Biochemist: The target is a UspA domain-containing protein from an unclassified Hydrogenobaculum. What is the site like?

Structural biologist: It is mostly helix and loop, with a hydrophobic patch and several polar residues. All the structures and binding effects here are model predictions, so experiments might show something different.

Biochemist: The target sequence is: MNINKILLIMDMENGDCTKLIGKILDVVNNFKASLDVLVVLESVKKIEDIATSFGMPFDPYMKENSIKQATYKLKHLFPKHMNVNFHVKVGDFDEEAQAVYKEVNPDMILLACNNFNKDISKFSKSTGKPILLIN

The starting minibinder, 70 residues long, is: NEIDELEKAVKEAEGANESFLKYAKELAKLARKLEKDDGKDRAETRRKIKKVIPAARDAVKIAKEQDELN

Folding the sequences together gives this model.
């Protein structure tokens, strides 16, 4: 099995990724693989769903700004010389993770900065790919 | 009281990200309105309050964490 493409899933809503970036890069660099990074902003989706269920108007700026802010912070965690593909989504984790997994078709999945409150086990069973947890 | 604490948190977040703060303010007002409108279906009203308060708290948190667009 050759590891040529890695999908890294990060929890930037409930985790501290800055202390772990060195470990993440060491793992990625040992495989000489391309890197795709996924962040799912679940709290933004939940706020929108609750607000709309009570008749509050949709604010597209809320999603757009959240994606831009998270993307900006995410890009600054990685060295500028690395060619990294970033995926920042507002939505339900299971739905967005499956969509990005299908798009990327990685050989390996890294989980970092996760608080384990998310149902990662359902996603991991559905992929059949090696999964590494970075603490 | 959770709604009192939420209203304080919203006031203390003045000047934060406008979009999320607007939602936080409206959700906090809704939580207070639901608390006062303890009408015929008290169980359903409590369920609504239990959903609204966490959403408002998260909106305050995100408002304080986000900058305006560059």
């Amino acid at each position: 099995m050759n590891i040529n493409k890695i999908l890294l899933i990060m929890d930037m809503e409930n985790g501290d990724c800055t202390k772990l970036i060195g470990k993440i890069l060491d793992v990625v660099n040992n495989f000489k693989a391309s890197l795709d990074v996924l962040v799912v902003l679940e709290s933004v989706k939940k706020i929108e769903d609750i607000a709309t269920s009570f008749g509050m108007p949709f604010d597209p700026y809320m999603k757009e700004n959240s994606i831009k802010q998270a993307t900006y912070k995410l890009k600054h965690l990685f060295p500028k010389h690395m060619n990294v593909n970033f995926h920042v989504k507002v939505g339900d984790f299971d739905e967005e993770a499956q969509a990005v997994y299908k798009e990327v078709n990685p050989d390996m999945i890294l989980l970092a900065c996760n608080n384990f409150n998310k149902d990662i086990s359902k996603f991991s069973k559905s992929t059949g790919k090696p999964i590494l947890l970075i603490n | 009281n959770e709604i009192d604490e939420l209203e304080k948190a919203v006031k203390e977040a003045e000047g934060a990200n406008e979009s999320f703060l607007k939602y936080a303010k409206e959700l906090a007002k809704l939580a207070r309105k639901l608390e006062k409108d303890d009408g015929k279906d008290r169980a359903e009203t409590r369920r609504k309050i239990k959903k609204v308060i966490p959403a408002a708290r998260d909106a305050v948190k995100i408002a304080k964490e986000q900058d305006e667009l560059n």

Each design is compared with the best so far, the parent sequence, and every change is in the binder. What comes of leucine 30 to phenylalanine, glutamate 65 to aspartate and glutamate 68 to valine?

Structural biologist: Together they are computed to be strongly unfavorable. In helix 2, Leu30 rests against the target's Phe54 and Met56, whereas phenylalanine keeps only Phe54. Position 65 skims the target and position 68 makes no lasting contact, but no single change can be blamed.

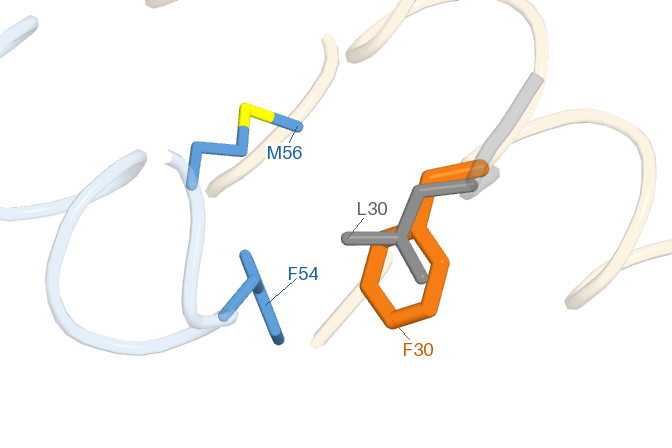
Leucine 30 to phenylalanine, with the old side chain gray, the new one orange, and target Phe54 and Met56 blue. Dashes in these pictures mark polar contacts in a single prediction; the text goes by what most predictions agree on, which may be fewer bonds.

Biochemist: What about phenylalanine 20 to valine, in helix 2?

Structural biologist: That is expected to hurt badly. Phe20 nestles against the target's Val44, Ile47 and Met62, and with valine the binder cannot be placed reliably. Valine is probably too short to span that patch.

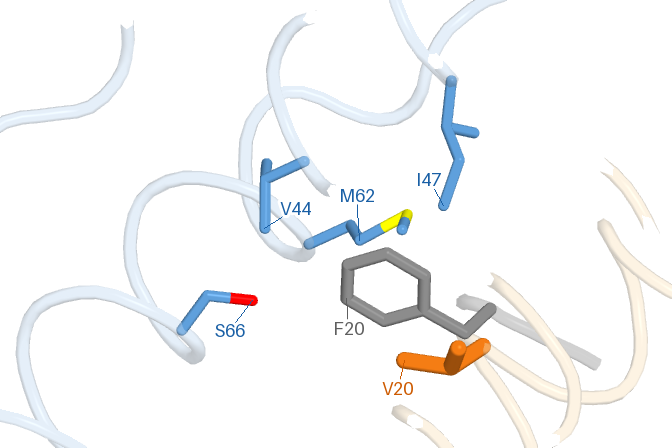
Phenylalanine 20 to valine, beside target Val44, Ile47, Met62 and Ser66.

Biochemist: And isoleucine 62 to serine, in helix 3?

Structural biologist: It is computed to be very unfavorable. Ile62 leans on the target's Ser43, while the serine design has no dependable binding arrangement. A small polar side chain may remove useful nonpolar packing.

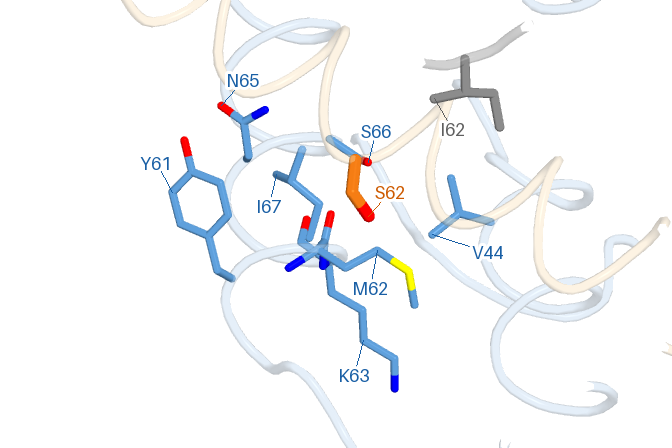
Isoleucine 62 to serine, overlaid on the parent's pose near target Val44, Met62, Asn65 and Ser66.

Biochemist: How does leucine 30 to proline fare?

Structural biologist: Proline is expected to hurt greatly. It keeps the target's Phe54 but loses Met56, while binder Leu34 gains contact with Phe54. Lacking a backbone amide hydrogen, proline probably disrupts helix 2.

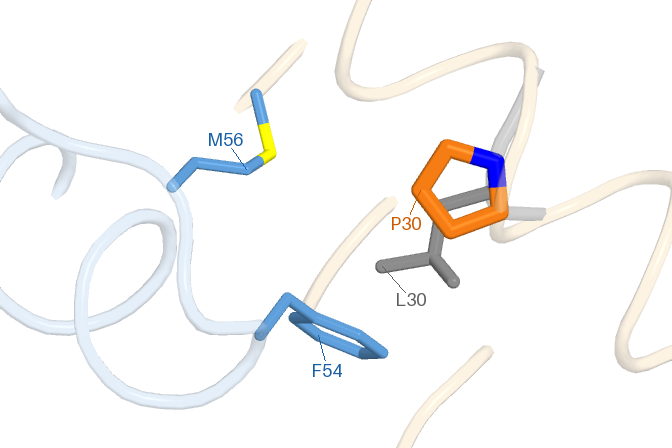
Leucine 30 to proline, beside target Phe54 and Met56.

Biochemist: What about phenylalanine 20 to tryptophan?

Structural biologist: This is computed to be favorable, and the design becomes the parent sequence. Trp20 retains the target's Val44, Ile47 and Met62 and also reaches Phe58. Its larger ring seems to fill the hydrophobic patch more completely.

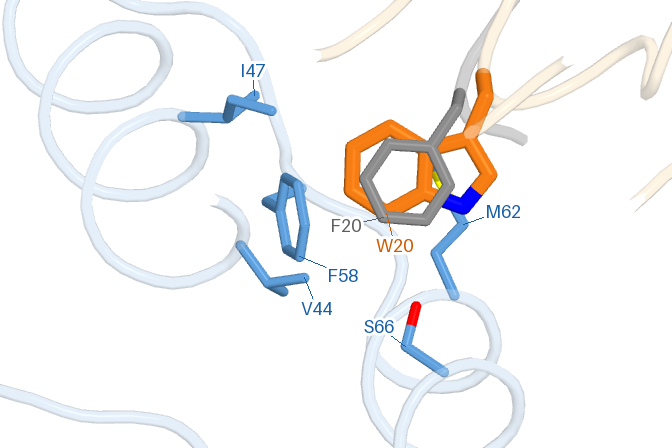
Phenylalanine 20 to tryptophan, among target Val44, Ile47, Phe58 and Met62.

Biochemist: And serine 19 to leucine, alanine 59 to lysine and glutamine 66 to glycine?

Structural biologist: The combination is expected to hurt severely, and the binder's placement becomes uncertain. In the parent sequence, Ser19 meets target Met62, Ala59 grazes target Ile47, and the loop residue Gln66 hydrogen-bonds to target Asn65 and Ser66 while touching Gln69. Removing that side chain or putting a charge near Ile47 could each be costly.

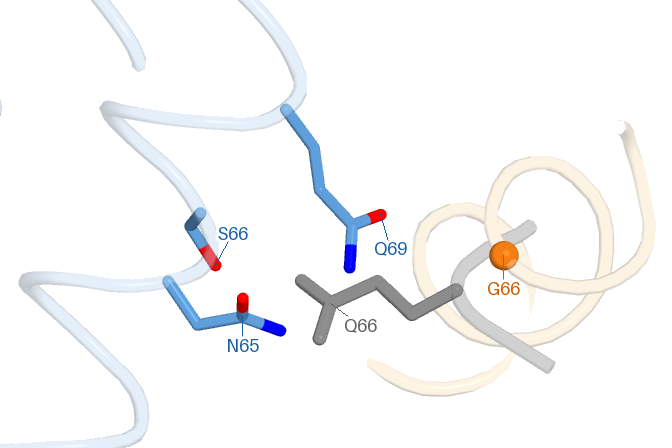
Glutamine 66 to glycine, overlaid on the parent's pose near target Asn65, Ser66 and Gln69.

Biochemist: What does glutamate 65 to lysine do in helix 3?

Structural biologist: It is computed to be about neutral, so it is not kept. Glu65 brushes the target's Gln69 and Lys73. Lysine hydrogen-bonds to the backbone of target Glu13 and makes a backbone hydrogen bond with Lys73. However, binder Lys61 loses its own bond to Glu13, which may cancel the gain.

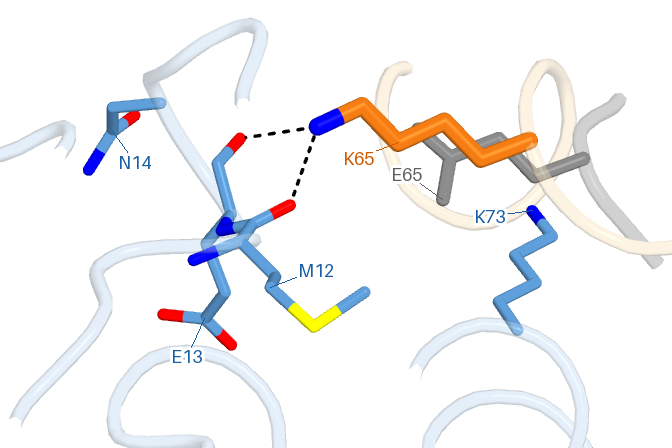
Glutamate 65 to lysine, near target Met12, Glu13, Asn14 and Lys73.

Biochemist: And arginine 42 to proline, also in helix 3?

Structural biologist: That is expected to make little difference, and the parent sequence stays. Neither residue engages the target consistently. The contacts do not explain why this helical position tolerates proline.

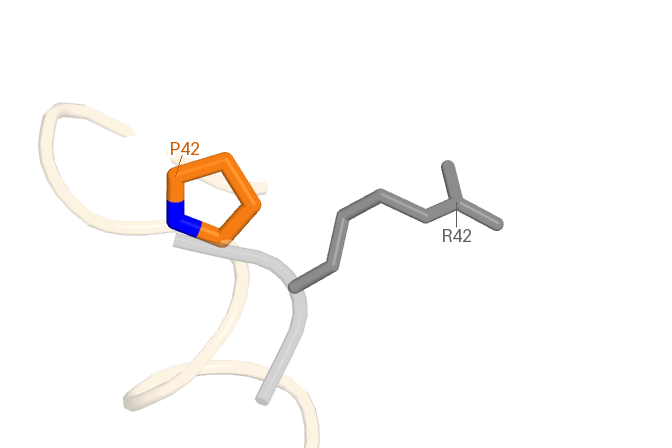
Arginine 42 to proline, with no target residue near enough to draw.

Biochemist: How about tryptophan 20 to leucine, glutamate 26 to valine and glutamate 65 to glutamine?

Structural biologist: This design is computed to be highly unfavorable, with no trustworthy pose. It gives up Trp20's broad ring and the glutamate at 26 that lies against target Met56. Given valine's result at 20, the lost ring is a plausible cause, though it is not isolated here.

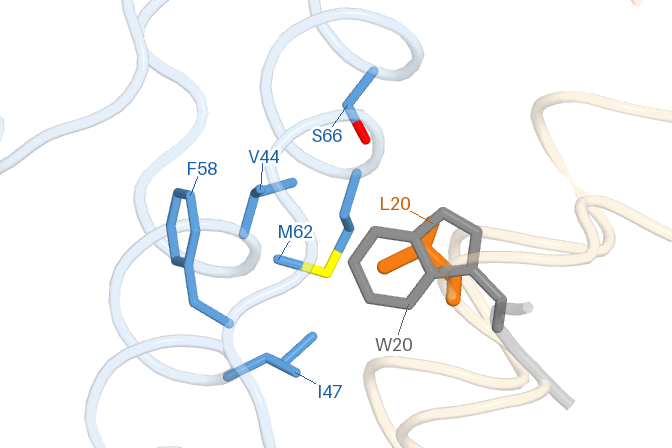
Tryptophan 20 to leucine, among target Val44, Ile47, Phe58 and Met62.

Biochemist: Suppose leucine 30, alanine 59 and leucine 69 all change to phenylalanine.

Structural biologist: They are expected to hurt a great deal, leaving no clear binding mode. In the parent sequence, Leu30 meets target Phe54, Ala59 skims target Ile47, and the loop residue Leu69 rests on target Gln69. Any of the new rings might crowd its surroundings.

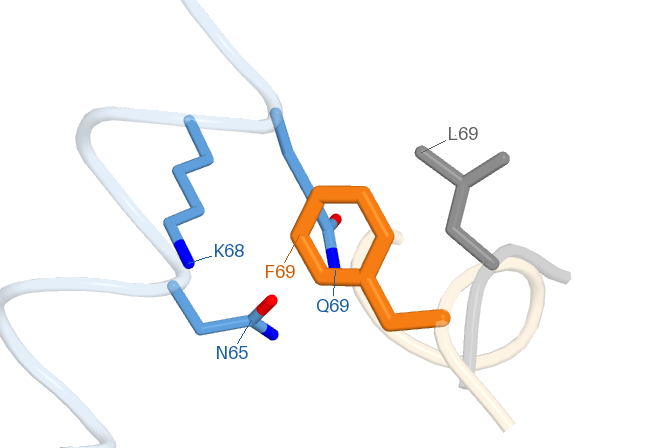
Leucine 69 to phenylalanine, overlaid on the parent's pose near target Asn65, Lys68 and Gln69.

Biochemist: What comes of serine 19 to aspartate, leucine 27 to phenylalanine and lysine 40 to leucine?

Structural biologist: These are expected to help, and all three enter the parent sequence. In helix 2, Leu27 touches target Met56, whereas Phe27 also covers Ile47, Ile50 and Ala51. Position 19 stays against target Met62, loop position 40 has no stable contact, and binder Tyr23 loses a hydrogen bond to target Phe58's backbone. The wider hydrophobic coverage may explain the gain, but the changes come together.

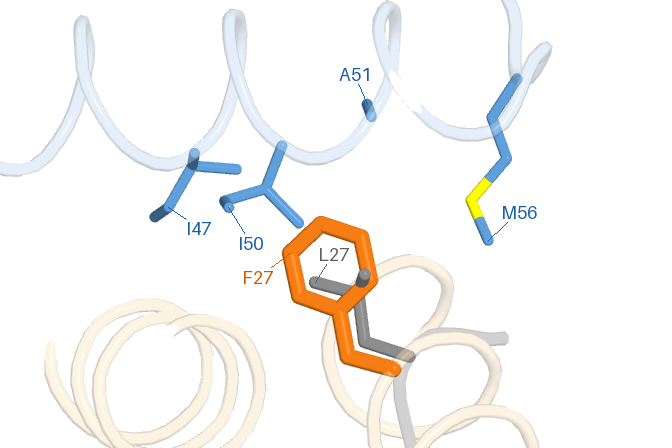
Leucine 27 to phenylalanine, among target Ile47, Ile50, Ala51 and Met56.

Biochemist: And phenylalanine 27 to tyrosine, leucine 30 to valine and alanine 55 to glycine?

Structural biologist: That set is computed to be strongly unfavorable. Tyr27 keeps the ring's contacts and adds hydrogen bonds to the backbone of target Ile47 and Ala51, and Val30 still meets target Phe54. But Gly55 only grazes target Ile50, where alanine sits snugly, and binder Tyr23 loses Ala51. Burying a hydroxyl or loosening helix 3 with glycine might outweigh the new bonds.

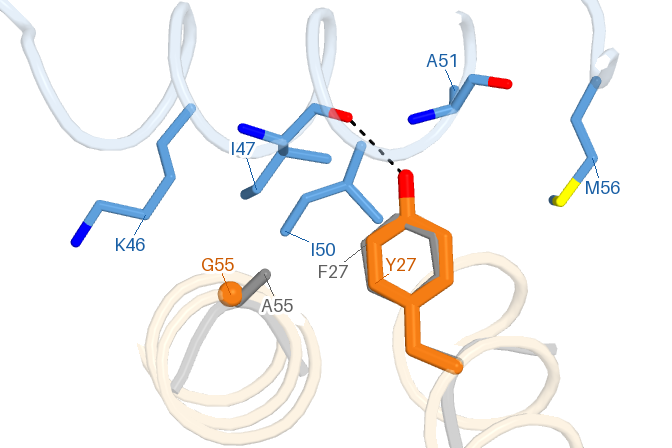
Phenylalanine 27 to tyrosine and alanine 55 to glycine, near target Ile47, Ile50, Ala51 and Met56.

Biochemist: What about phenylalanine 27 to glutamate alone?

Structural biologist: Glutamate is expected to hurt badly. Of the ring's target partners, only Ile50 remains, and new contacts from binder Tyr23, Val52 and Ala55 do not compensate. A carboxylate probably pays heavily for shedding water against this nonpolar surface.

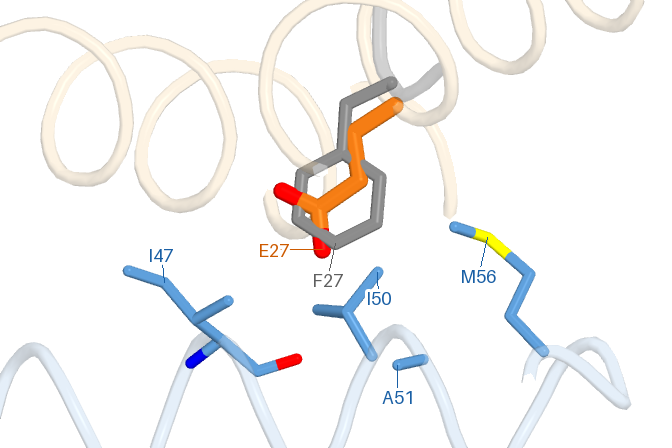
Phenylalanine 27 to glutamate, among target Ile47, Ile50, Ala51 and Met56.

Biochemist: How does alanine 59 to methionine fare in helix 3?

Structural biologist: It is computed to be unfavorable. Methionine presses against target Ile47, which alanine only brushes, but binder Asp19, Trp20 and Phe27 lose target Met62, Val44 and Ile47, respectively. The extra bulk may nudge helix 2 out of place.

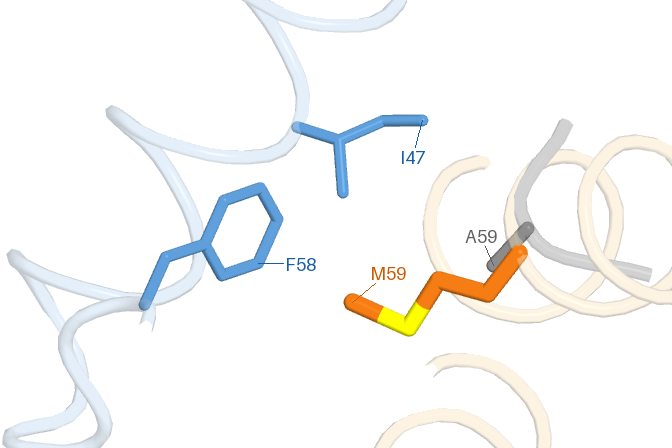
Alanine 59 to methionine, beside target Ile47 and Phe58.

Biochemist: And leucine 34 to isoleucine, glutamate 65 to lysine and leucine 69 to asparagine?

Structural biologist: Together they are expected to hurt. Ile34, in helix 2, meets target Phe54 more fully, and Lys65 forms hydrogen bonds involving backbone atoms with target Met12, Glu13 and Lys73. Position 69 has no lasting contact either way, while binder Gln66 loses its packing against target Gln69. With mostly gains, the contacts do not readily explain the outcome.

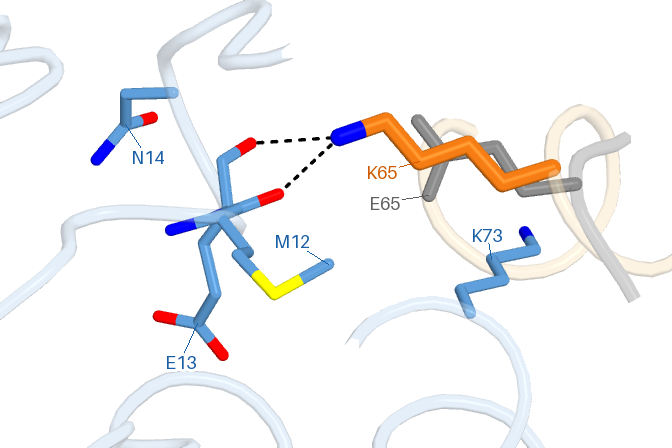
Glutamate 65 to lysine, near target Met12, Glu13, Asn14 and Lys73.

Biochemist: What about valine 52 to isoleucine, alanine 55 to phenylalanine and isoleucine 62 to valine?

Structural biologist: These helix 3 changes are computed to be very unfavorable. Ile52 keeps target Phe54, Phe55 reaches target Lys46 as well as Ile50, and position 62 remains marginal. Binder Phe27 loses target Ile47, while binder Asp58 shifts from Ser43 to Ile47. Bulk at 55 may disturb the fit, although its effect is not separable.

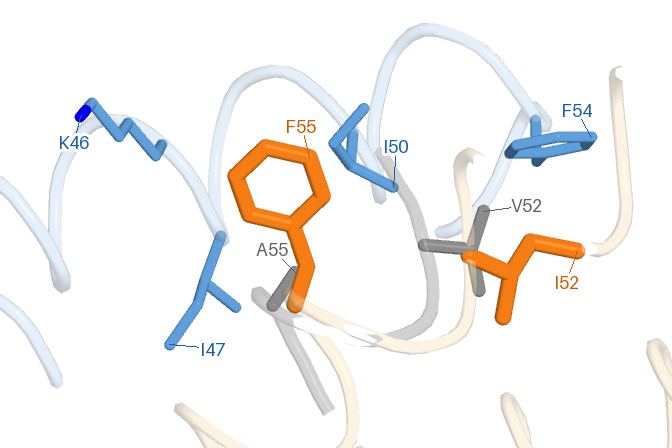
Alanine 55 to phenylalanine and valine 52 to isoleucine, near target Lys46, Ile47, Ile50 and Phe54.

Biochemist: And alanine 59 to valine?

Structural biologist: Valine is expected to hurt. It settles against target Ile47, but binder Trp20 loses target Val44 and binder Tyr23 loses target Ala51. As with methionine, a larger side chain here appears to cost packing along helix 2.

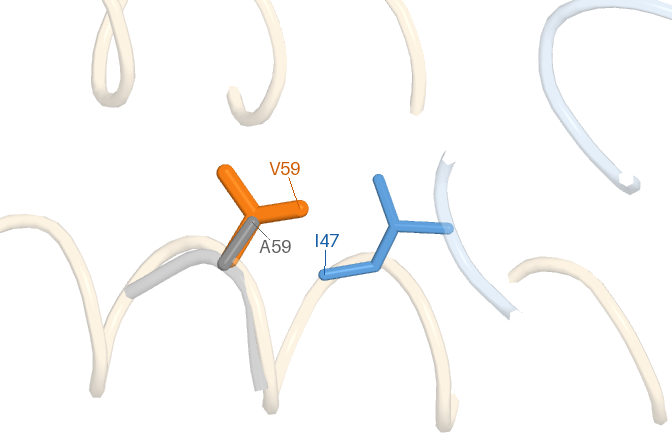
Alanine 59 to valine, beside target Ile47.

Biochemist: How about phenylalanine 27 to leucine, lysine 51 to serine and alanine 55 to leucine?

Structural biologist: The design is computed to be strongly unfavorable. Leu27 merely skims target Ile50, and Ser51 loses lysine's light touch there. Leu55 spreads across target Lys46, Ile47 and Ile50, which apparently cannot replace the ring at 27 and may itself crowd the interface.

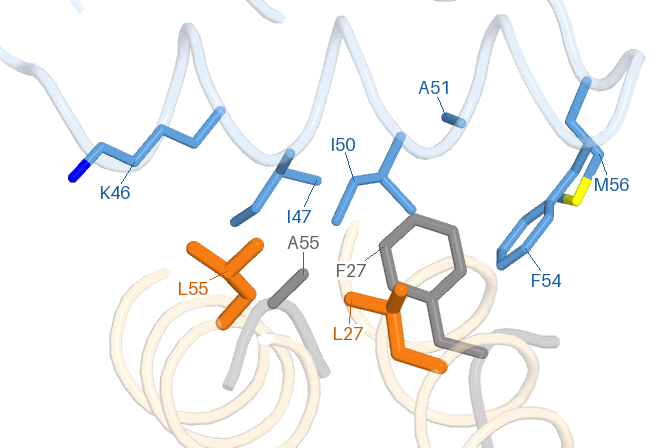
Phenylalanine 27 to leucine and alanine 55 to leucine, near target Lys46, Ile47, Ile50 and Met56.

Biochemist: Which design comes out best overall?

Structural biologist: The one combining phenylalanine 20 to tryptophan, serine 19 to aspartate, leucine 27 to phenylalanine and lysine 40 to leucine. It is computed to be far more favorable than the start, with a confidently predicted interface.

Its sequence is: NEIDELEKAVKEAEGANEDWLKYAKEFAKLARKLEKDDGLDRAETRRKIKKVIPAARDAVKIAKEQDELN

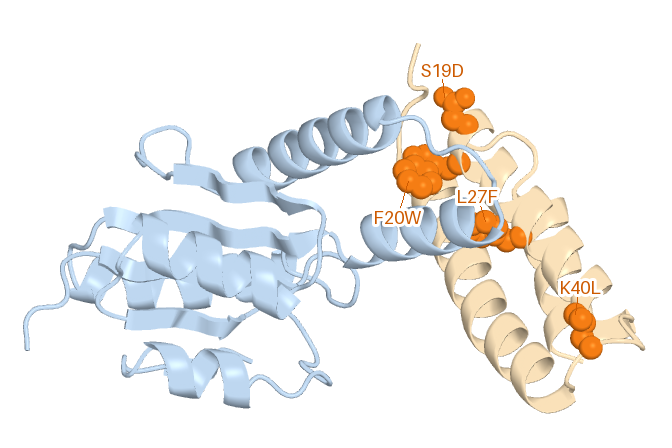
The final complex, with the target pale blue, the binder pale orange, and side chains that differ from the start as orange spheres.

Biochemist: So what does this target want from a binder?

Structural biologist: The predictions favor large aromatic side chains along binder helix 2. Trp20 covers the target's Val44, Ile47, Phe58 and Met62, and Phe27 covers its Ile47, Ile50, Ala51 and Met56. Between them, binder Tyr23, which is never varied, adds packing and a hydrogen bond to target Pro57's backbone. Binder Leu30, Lys48 and Val52 gather around target Phe54.

On helix 3, they favor isoleucine over serine at 62, and alanine at 59 and probably at 55, where the evidence comes only from combined changes. Binder Lys61 and Gln66 supply hydrogen bonds to target Glu13 and Ser66, but designs with extra bonds nearby show no predicted gain. The predictions argue against smaller aliphatic residues at 20, a negative charge at 27, proline at 30, and bulk on helix 3 that gains a local contact at the expense of the aromatic packing.